User: The target is a peptidase inhibitor from Streptomyces: MRMRLFALLGATLIATLPLTTQTASAATRCASGKICTWQKADFGGTKHTYGKDNGCYPRSGRSVSNQSGKLITVYKDASCYGSHFDIKPGHYSDKTPWPVKSMAVWG

The starting nanobody, numbered sequentially along its chain, is: DVQLVESGGGLVQAGGSLGLSCAASGTSSKIFPMGWYRQAPGKQREMVATSYTGGATEYADSAKGRFTISRDNAKNTVYLQMNSLKPEDTAVYYCNYLGFISRPSLKRYWGQGTQVTVSS

Model: All structures and changes in binding discussed here come from computation, not from measurement.

User: The first mutant is Phe100Gln, in the nanobody's CDR3. Is it an improvement?

Model: The starting design, our first parent, has no reliably modelled position on the target, so Phe100 has no known partners. Predicted binding is neither better nor worse with the mutation. Exchanging an aromatic ring for a polar amide leaves the placement just as uncertain, and the parent stays.

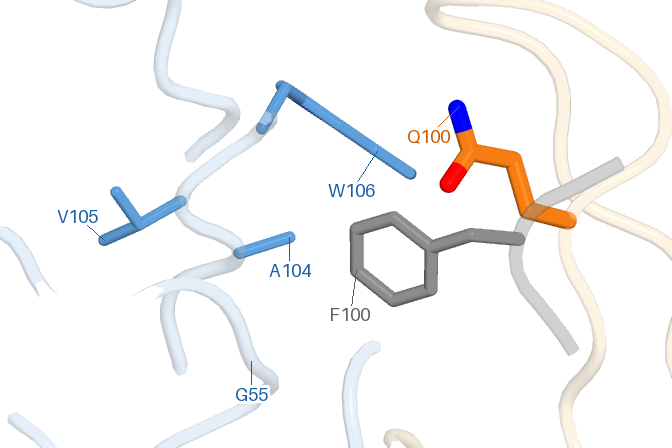
Phe100Gln near target Gly55, Ala104, Val105 and Trp106, with the old side chain gray, the new one orange and target residues blue. Dashes in these pictures mark polar contacts in a single prediction; some don't hold up in repeat predictions, and the text doesn't count them.

User: Suppose Pro104Leu is introduced, also in CDR3. What happens to binding?

Model: The proline has no established contacts, and predicted binding stays put. Leucine frees the backbone from the proline ring and offers a larger hydrophobic side chain, but the nanobody still finds no definite seat. The mutation is not kept.

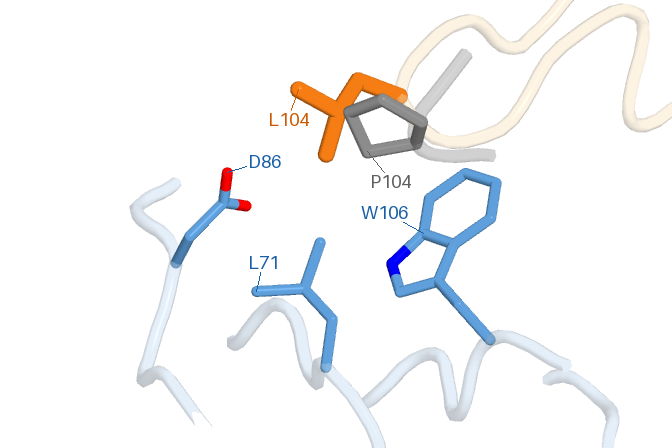
Pro104Leu, with target Leu71, Asp86 and Trp106.

User: Does Tyr52Arg, in CDR2, leave affinity intact?

Model: What Tyr52 touches is unresolved in this parent. Predicted affinity drops with the mutation, so tyrosine stays. The arginine cannot be placed with confidence either. It replaces a rigid, neutral ring with a flexible, charged chain, and the decline hints that something about tyrosine matters here.

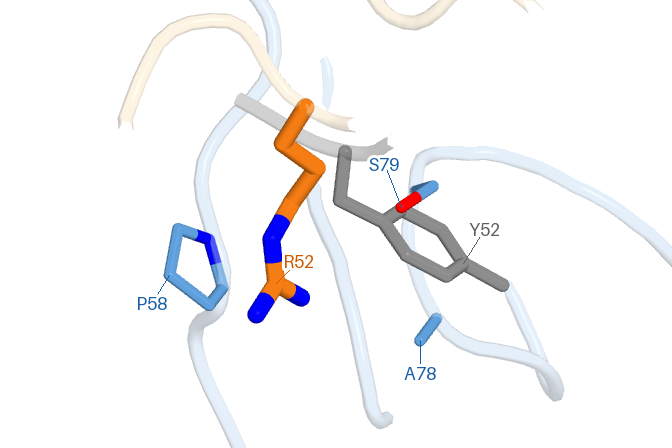
Tyr52Arg near target Pro58, Ala78 and Ser79, with the old binder overlaid on the new pose.

User: Does Ala56Arg, further along CDR2, make this a better binder?

Model: The nanobody's Ala56 has no dependable partner so far. The mutant is predicted to be a worse binder and is set aside. Its docking remains unsettled, so I can only suggest that this spot accommodates a small side chain more easily than a long, charged one.

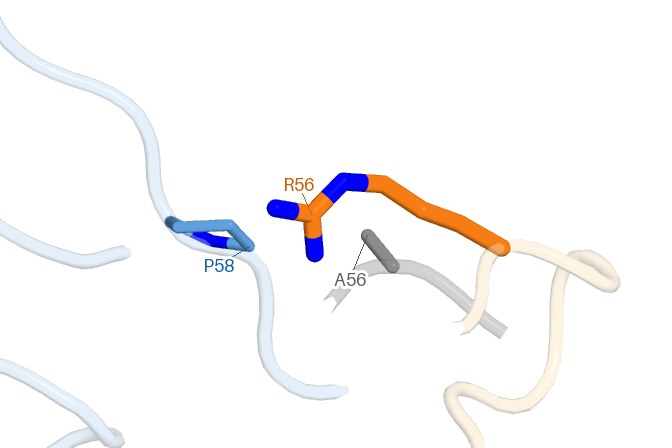
Ala56Arg, with target Pro58.

User: Would the nanobody bind better or worse after Arg108Lys, in CDR3?

Model: Arg108 likewise lacks trustworthy contacts at this stage. Worse, apparently: predicted binding falls and arginine is retained. No clear interface emerges, but both residues are positive, so charge alone seems insufficient. Arginine's flat guanidinium group can donate hydrogen bonds over a wider span than lysine's single amino group, which may be the difference.

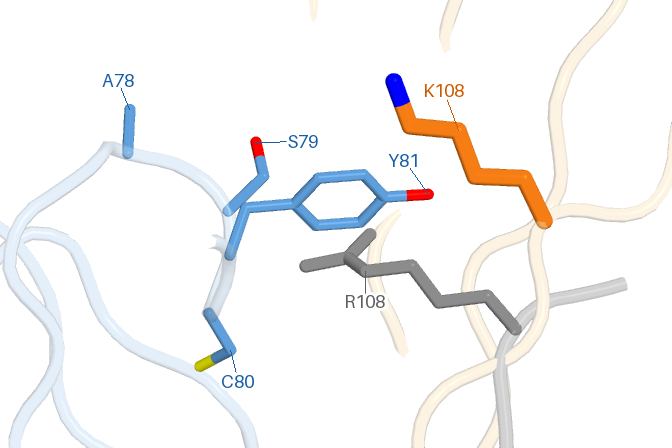
Arg108Lys, with target Ala78, Ser79, Cys80 and Tyr81.

User: Does Tyr52Lys represent an improvement?

Model: The parent is unchanged, so the tyrosine's partners are still unknown. The prediction is a regression, and the mutation is dropped. Lysine gives no credible docking arrangement either. With both lysine and arginine faring poorly, a long cationic chain looks like a bad substitute for this ring.

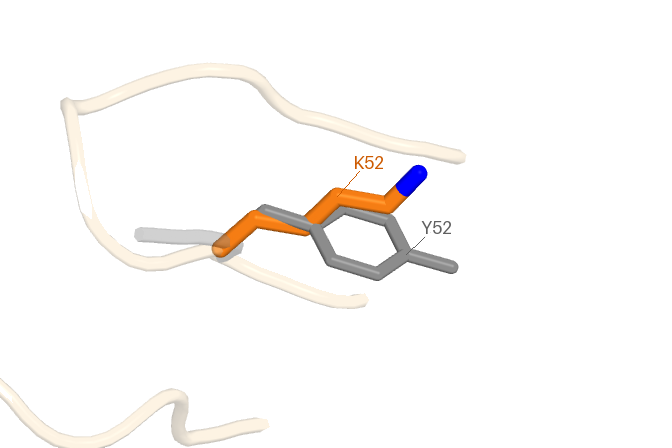
Tyr52Lys, with the old binder overlaid on the new pose and no target residue near enough to draw.

User: What happens to binding with Pro104Trp?

Model: Pro104 still has no assignable contacts, and computed binding stays about where it is. The tryptophan does rest against the target's Leu71, a reasonable hydrophobic pairing. That contact brings no evident gain, perhaps because it is peripheral, and the parent keeps its proline.

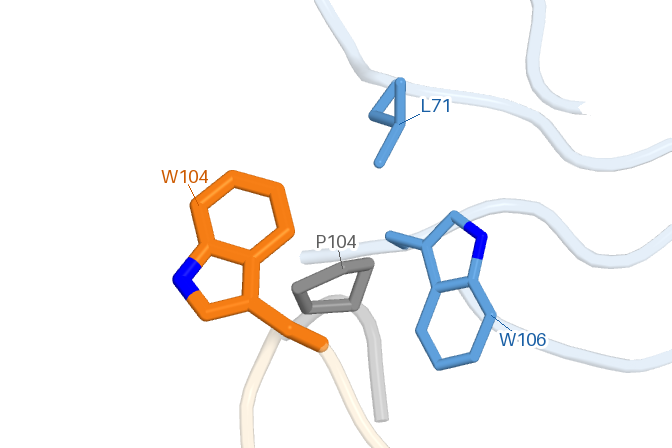
Pro104Trp, with target Leu71 and Trp106.

User: Does Glu58Ile, in CDR2, leave affinity intact?

Model: No partner can be named for the nanobody's Glu58. Predicted affinity is intact, though no higher, so the parent stands. Removing a negative charge and adding a branched hydrocarbon does nothing to settle where the nanobody sits, and neither property appears decisive in this background.

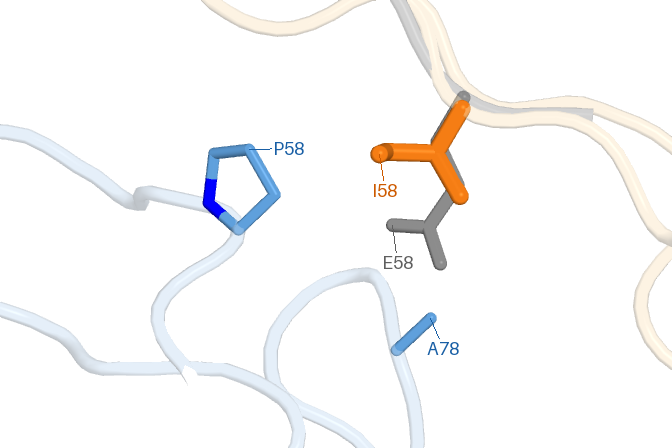
Glu58Ile, with target Pro58 and Ala78.

User: Does Tyr52Trp make it a better binder?

Model: Tyr52 remains without a defined contact. The predictions make this mutant a worse binder, and it is discarded. Its position on the target is doubtful too, so contacts cannot explain the result. Tryptophan is aromatic but bulkier and lacks the hydroxyl, which suggests that having a ring is not enough.

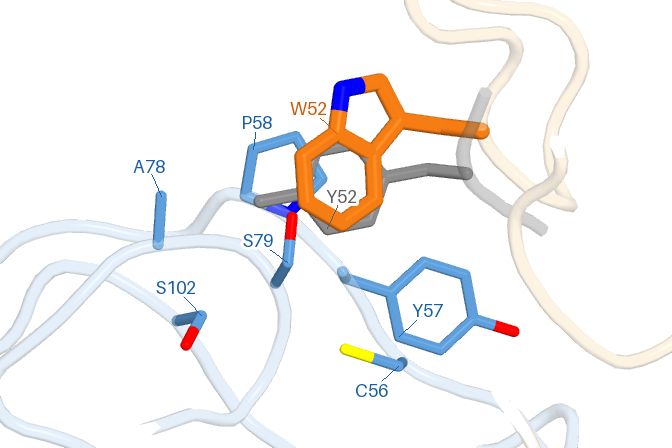
Tyr52Trp, with target Cys56, Tyr57, Pro58, Ala78, Ser79 and Ser102.

User: Would binding be better or worse after Ser105Phe, in CDR3?

Model: The serine's surroundings on the target are undetermined. Binding is predicted to be worse, so serine stays. The mutant offers no reliable interface to inspect. A large hydrophobic ring might disturb the loop's shape, but that is conjecture.

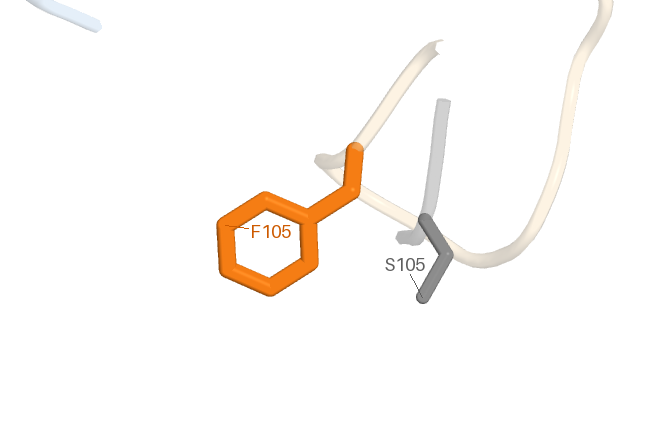
Ser105Phe, with the old binder overlaid on the new pose and no target residue within drawing range.

User: Is Pro33Val, in CDR1, an improvement?

Model: Pro33 has no contact that can be trusted. Yes, the predicted improvement is large, and this mutant becomes the parent. The nanobody now has a well-defined position, with Val33 against the target's Cys56 in a strand.

Valine's compact, nonpolar side chain suits the sulfur-containing cysteine. It also restores a backbone NH and favors an extended conformation. The benefit may therefore come from the shape of CDR1 as well as from the contact itself.

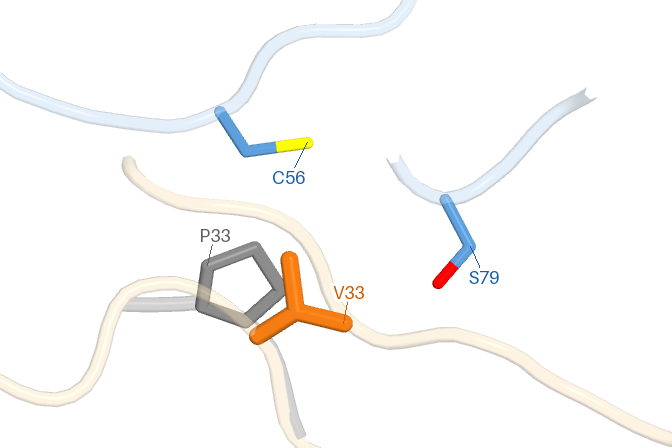
Pro33Val, with target Cys56 and Ser79.

User: With Val33 in place, what happens to binding if Tyr52Phe is introduced?

Model: Tyr52 now lies against target Cys56, Tyr57, Pro58 and Ser79, and hydrogen-bonds to the backbone of Ser79. Predicted binding decreases with the mutation, so it is not adopted.

Phenylalanine touches the same residues but cannot make that bond. Elsewhere, the nanobody's Pro104 leaves target Leu71, and its Arg108 loses a hydrogen bond to the backbone of target Cys80. Since only the hydroxyl is removed, it probably anchors the ring to this target loop and helps align the rest of the interface.

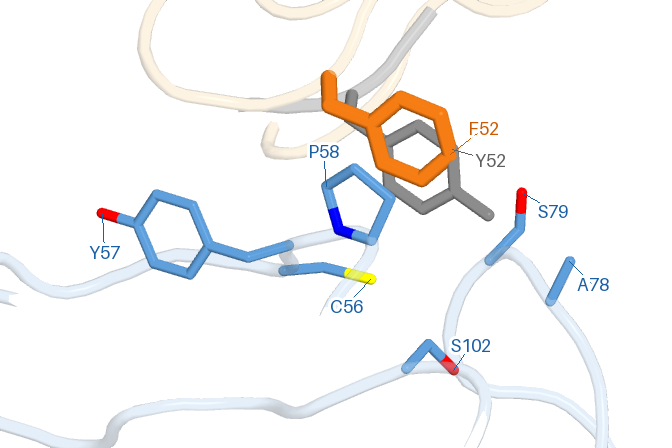
Tyr52Phe, with target Cys56, Tyr57, Pro58, Ala78, Ser79 and Ser102.

User: Does Phe32Trp, in CDR1, leave affinity intact?

Model: Phe32 rests on the target's Asn54 and Gly55. Predicted affinity actually increases, by a wide margin, and the new parent carries both Trp32 and Val33.

Tryptophan keeps those contacts and extends to target Cys56 and Trp106. Glycine has no side chain, so the strand there plausibly leaves room for a broad, flat ring to lie close and bridge to the other tryptophan. The nanobody's framework residues Tyr37 and Trp110 also come to rest on target Tyr81, suggesting that the whole binding face seats more fully.

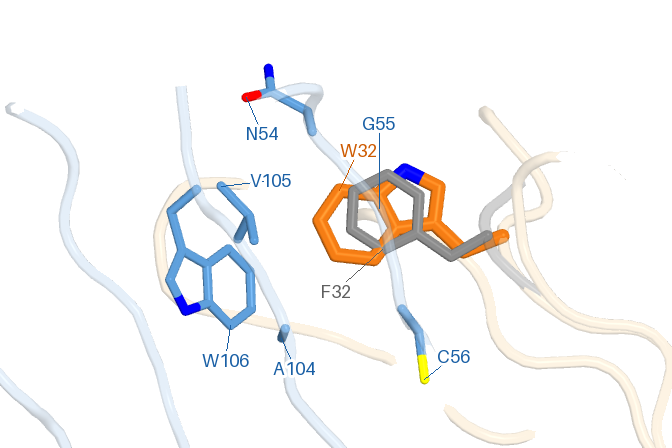
Phe32Trp, with target Asn54, Gly55, Cys56, Ala104, Val105 and Trp106.

User: Does Ser105Lys make this parent a better binder?

Model: The nanobody's Ser105 only grazes target Trp106. The mutant is predicted to be no different, and the parent stays. Lysine makes equally marginal contact, probably leaving its charge in solvent. The position seems to tolerate polar side chains, although the earlier phenylalanine result, in another parent, warns against assuming that anything fits.

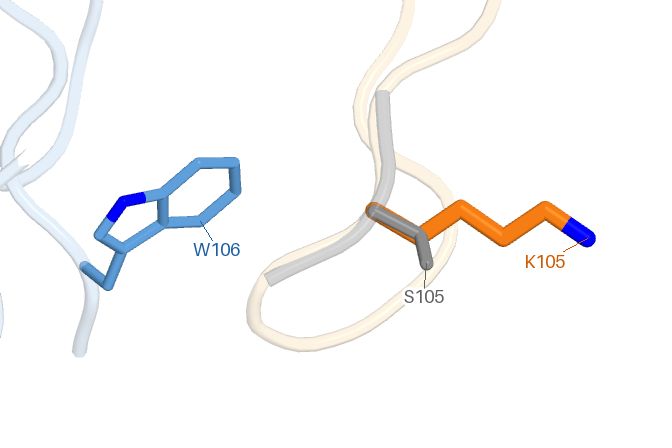
Ser105Lys, with target Trp106.

User: Would this parent bind better or worse after Pro104Leu?

Model: Here Pro104 sits against target Trp106. Neither: binding is expected to be similar, so proline remains. Leucine holds on to Trp106 and reaches target Leu71, while the nanobody's neighboring Arg103 loses its packing against Trp106. The gain and loss may cancel. As with tryptophan earlier, reaching Leu71 brings no net predicted benefit.

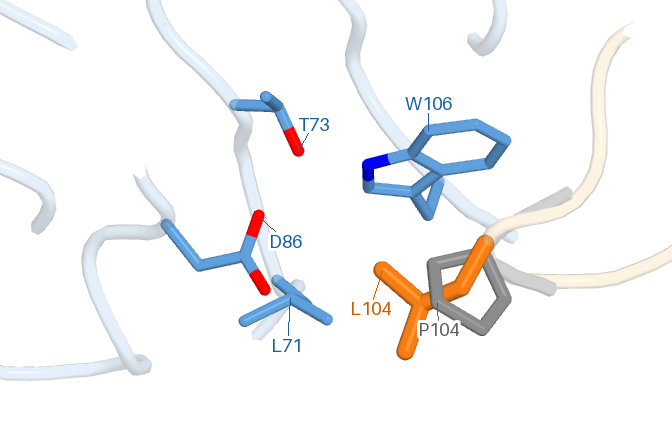
Pro104Leu, with target Leu71, Thr73, Asp86 and Trp106.

User: Does Tyr52Trp represent an improvement now that Trp32 and Val33 are present?

Model: Tyr52 still contacts target Cys56, Tyr57, Pro58 and Ser79, with its hydrogen bond to the Ser79 backbone. No, the prediction is a severe regression, and tyrosine is kept.

Tryptophan touches those residues plus target Ala78 and Ser102, but the hydrogen bond disappears. Packing is also lost between the nanobody's Tyr37 and target Tyr81, its Thr50 and target Ser79, and its Ala56 and target Pro58. The larger ring probably pries its neighbors away from the surface. Every replacement tried at this position lacks tyrosine's pairing of a single ring with a hydroxyl, which would account for them all.

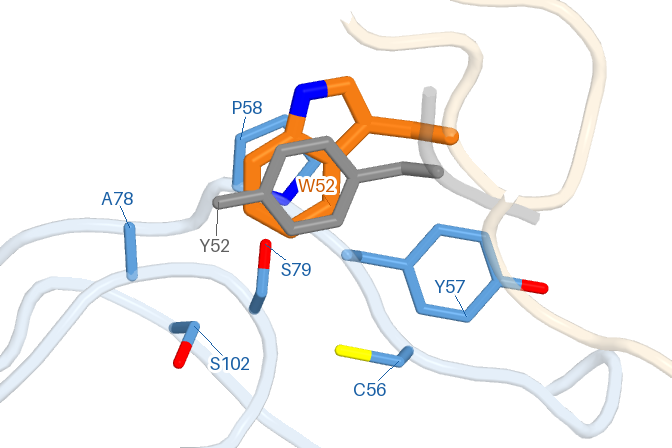
Tyr52Trp in the Trp32 and Val33 background, with target Cys56, Tyr57, Pro58, Ala78, Ser79 and Ser102.

User: What happens to binding with Ala56Ser?

Model: The nanobody's Ala56 nestles against target Pro58. Predicted binding holds steady, and the parent is unchanged. Serine preserves that contact, and its hydroxyl gains no hydrogen bond to the target. Together with the earlier decline for arginine, this suggests that staying small matters more here than being strictly nonpolar.

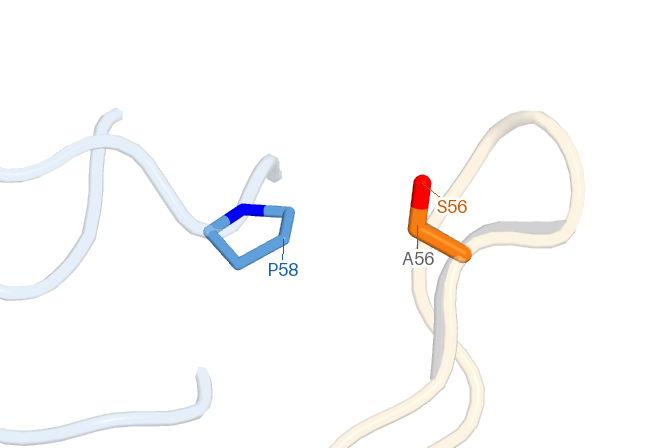
Ala56Ser, with target Pro58.

User: Which design is best overall?

Model: It is the Phe32Trp + Pro33Val mutant, which has a confidently modelled interface and is predicted to bind far better than the starting nanobody. Its sequence is: DVQLVESGGGLVQAGGSLGLSCAASGTSSKIWVMGWYRQAPGKQREMVATSYTGGATEYADSAKGRFTISRDNAKNTVYLQMNSLKPEDTAVYYCNYLGFISRPSLKRYWGQGTQVTVSS

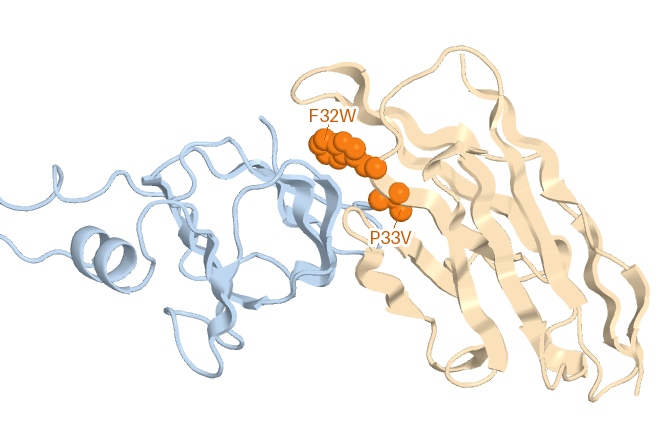
The whole final complex, with the target pale blue, the binder pale orange and the side chains that differ from the start as orange spheres.

User: What does this target want from a binder?

Model: The predictions favor close coverage of the target's stretch from Asn54 to Pro58. On the nanobody, that means a broad aromatic at 32 bridging to target Trp106, and a compact hydrophobic residue at 33 against target Cys56. Position 52 calls for tyrosine, whose ring packs on the strand while its hydroxyl reaches the backbone of target Ser79. A small residue at 56 suits target Pro58.

Arginine is favored over lysine at 108. In the final model it hydrogen-bonds to the backbone of target Ser79 and Cys80 and to the Ser79 side chain, and lies against Tyr81.

Other contacts appear in the model without being tested by mutation in this interface. The nanobody's Thr53 hydrogen-bonds to the backbone of target Cys56, and its Leu98 packs on that cysteine. Its Tyr37 and Trp110 meet target Tyr81. Its Phe100, Arg103 and Leu106 join Pro104 around target Trp106, with Arg103 also bonding to the backbone of target Gly107.

The predictions argue against proline at 33, against removing the hydroxyl or adding bulk or positive charge at 52, and, more tentatively, against arginine at 56 or phenylalanine at 105. Enlarging position 104 to reach target Leu71 offers no computed advantage. What they favor most is a snug CDR1 on the target's strand, with the neighboring hydrogen bonds preserved.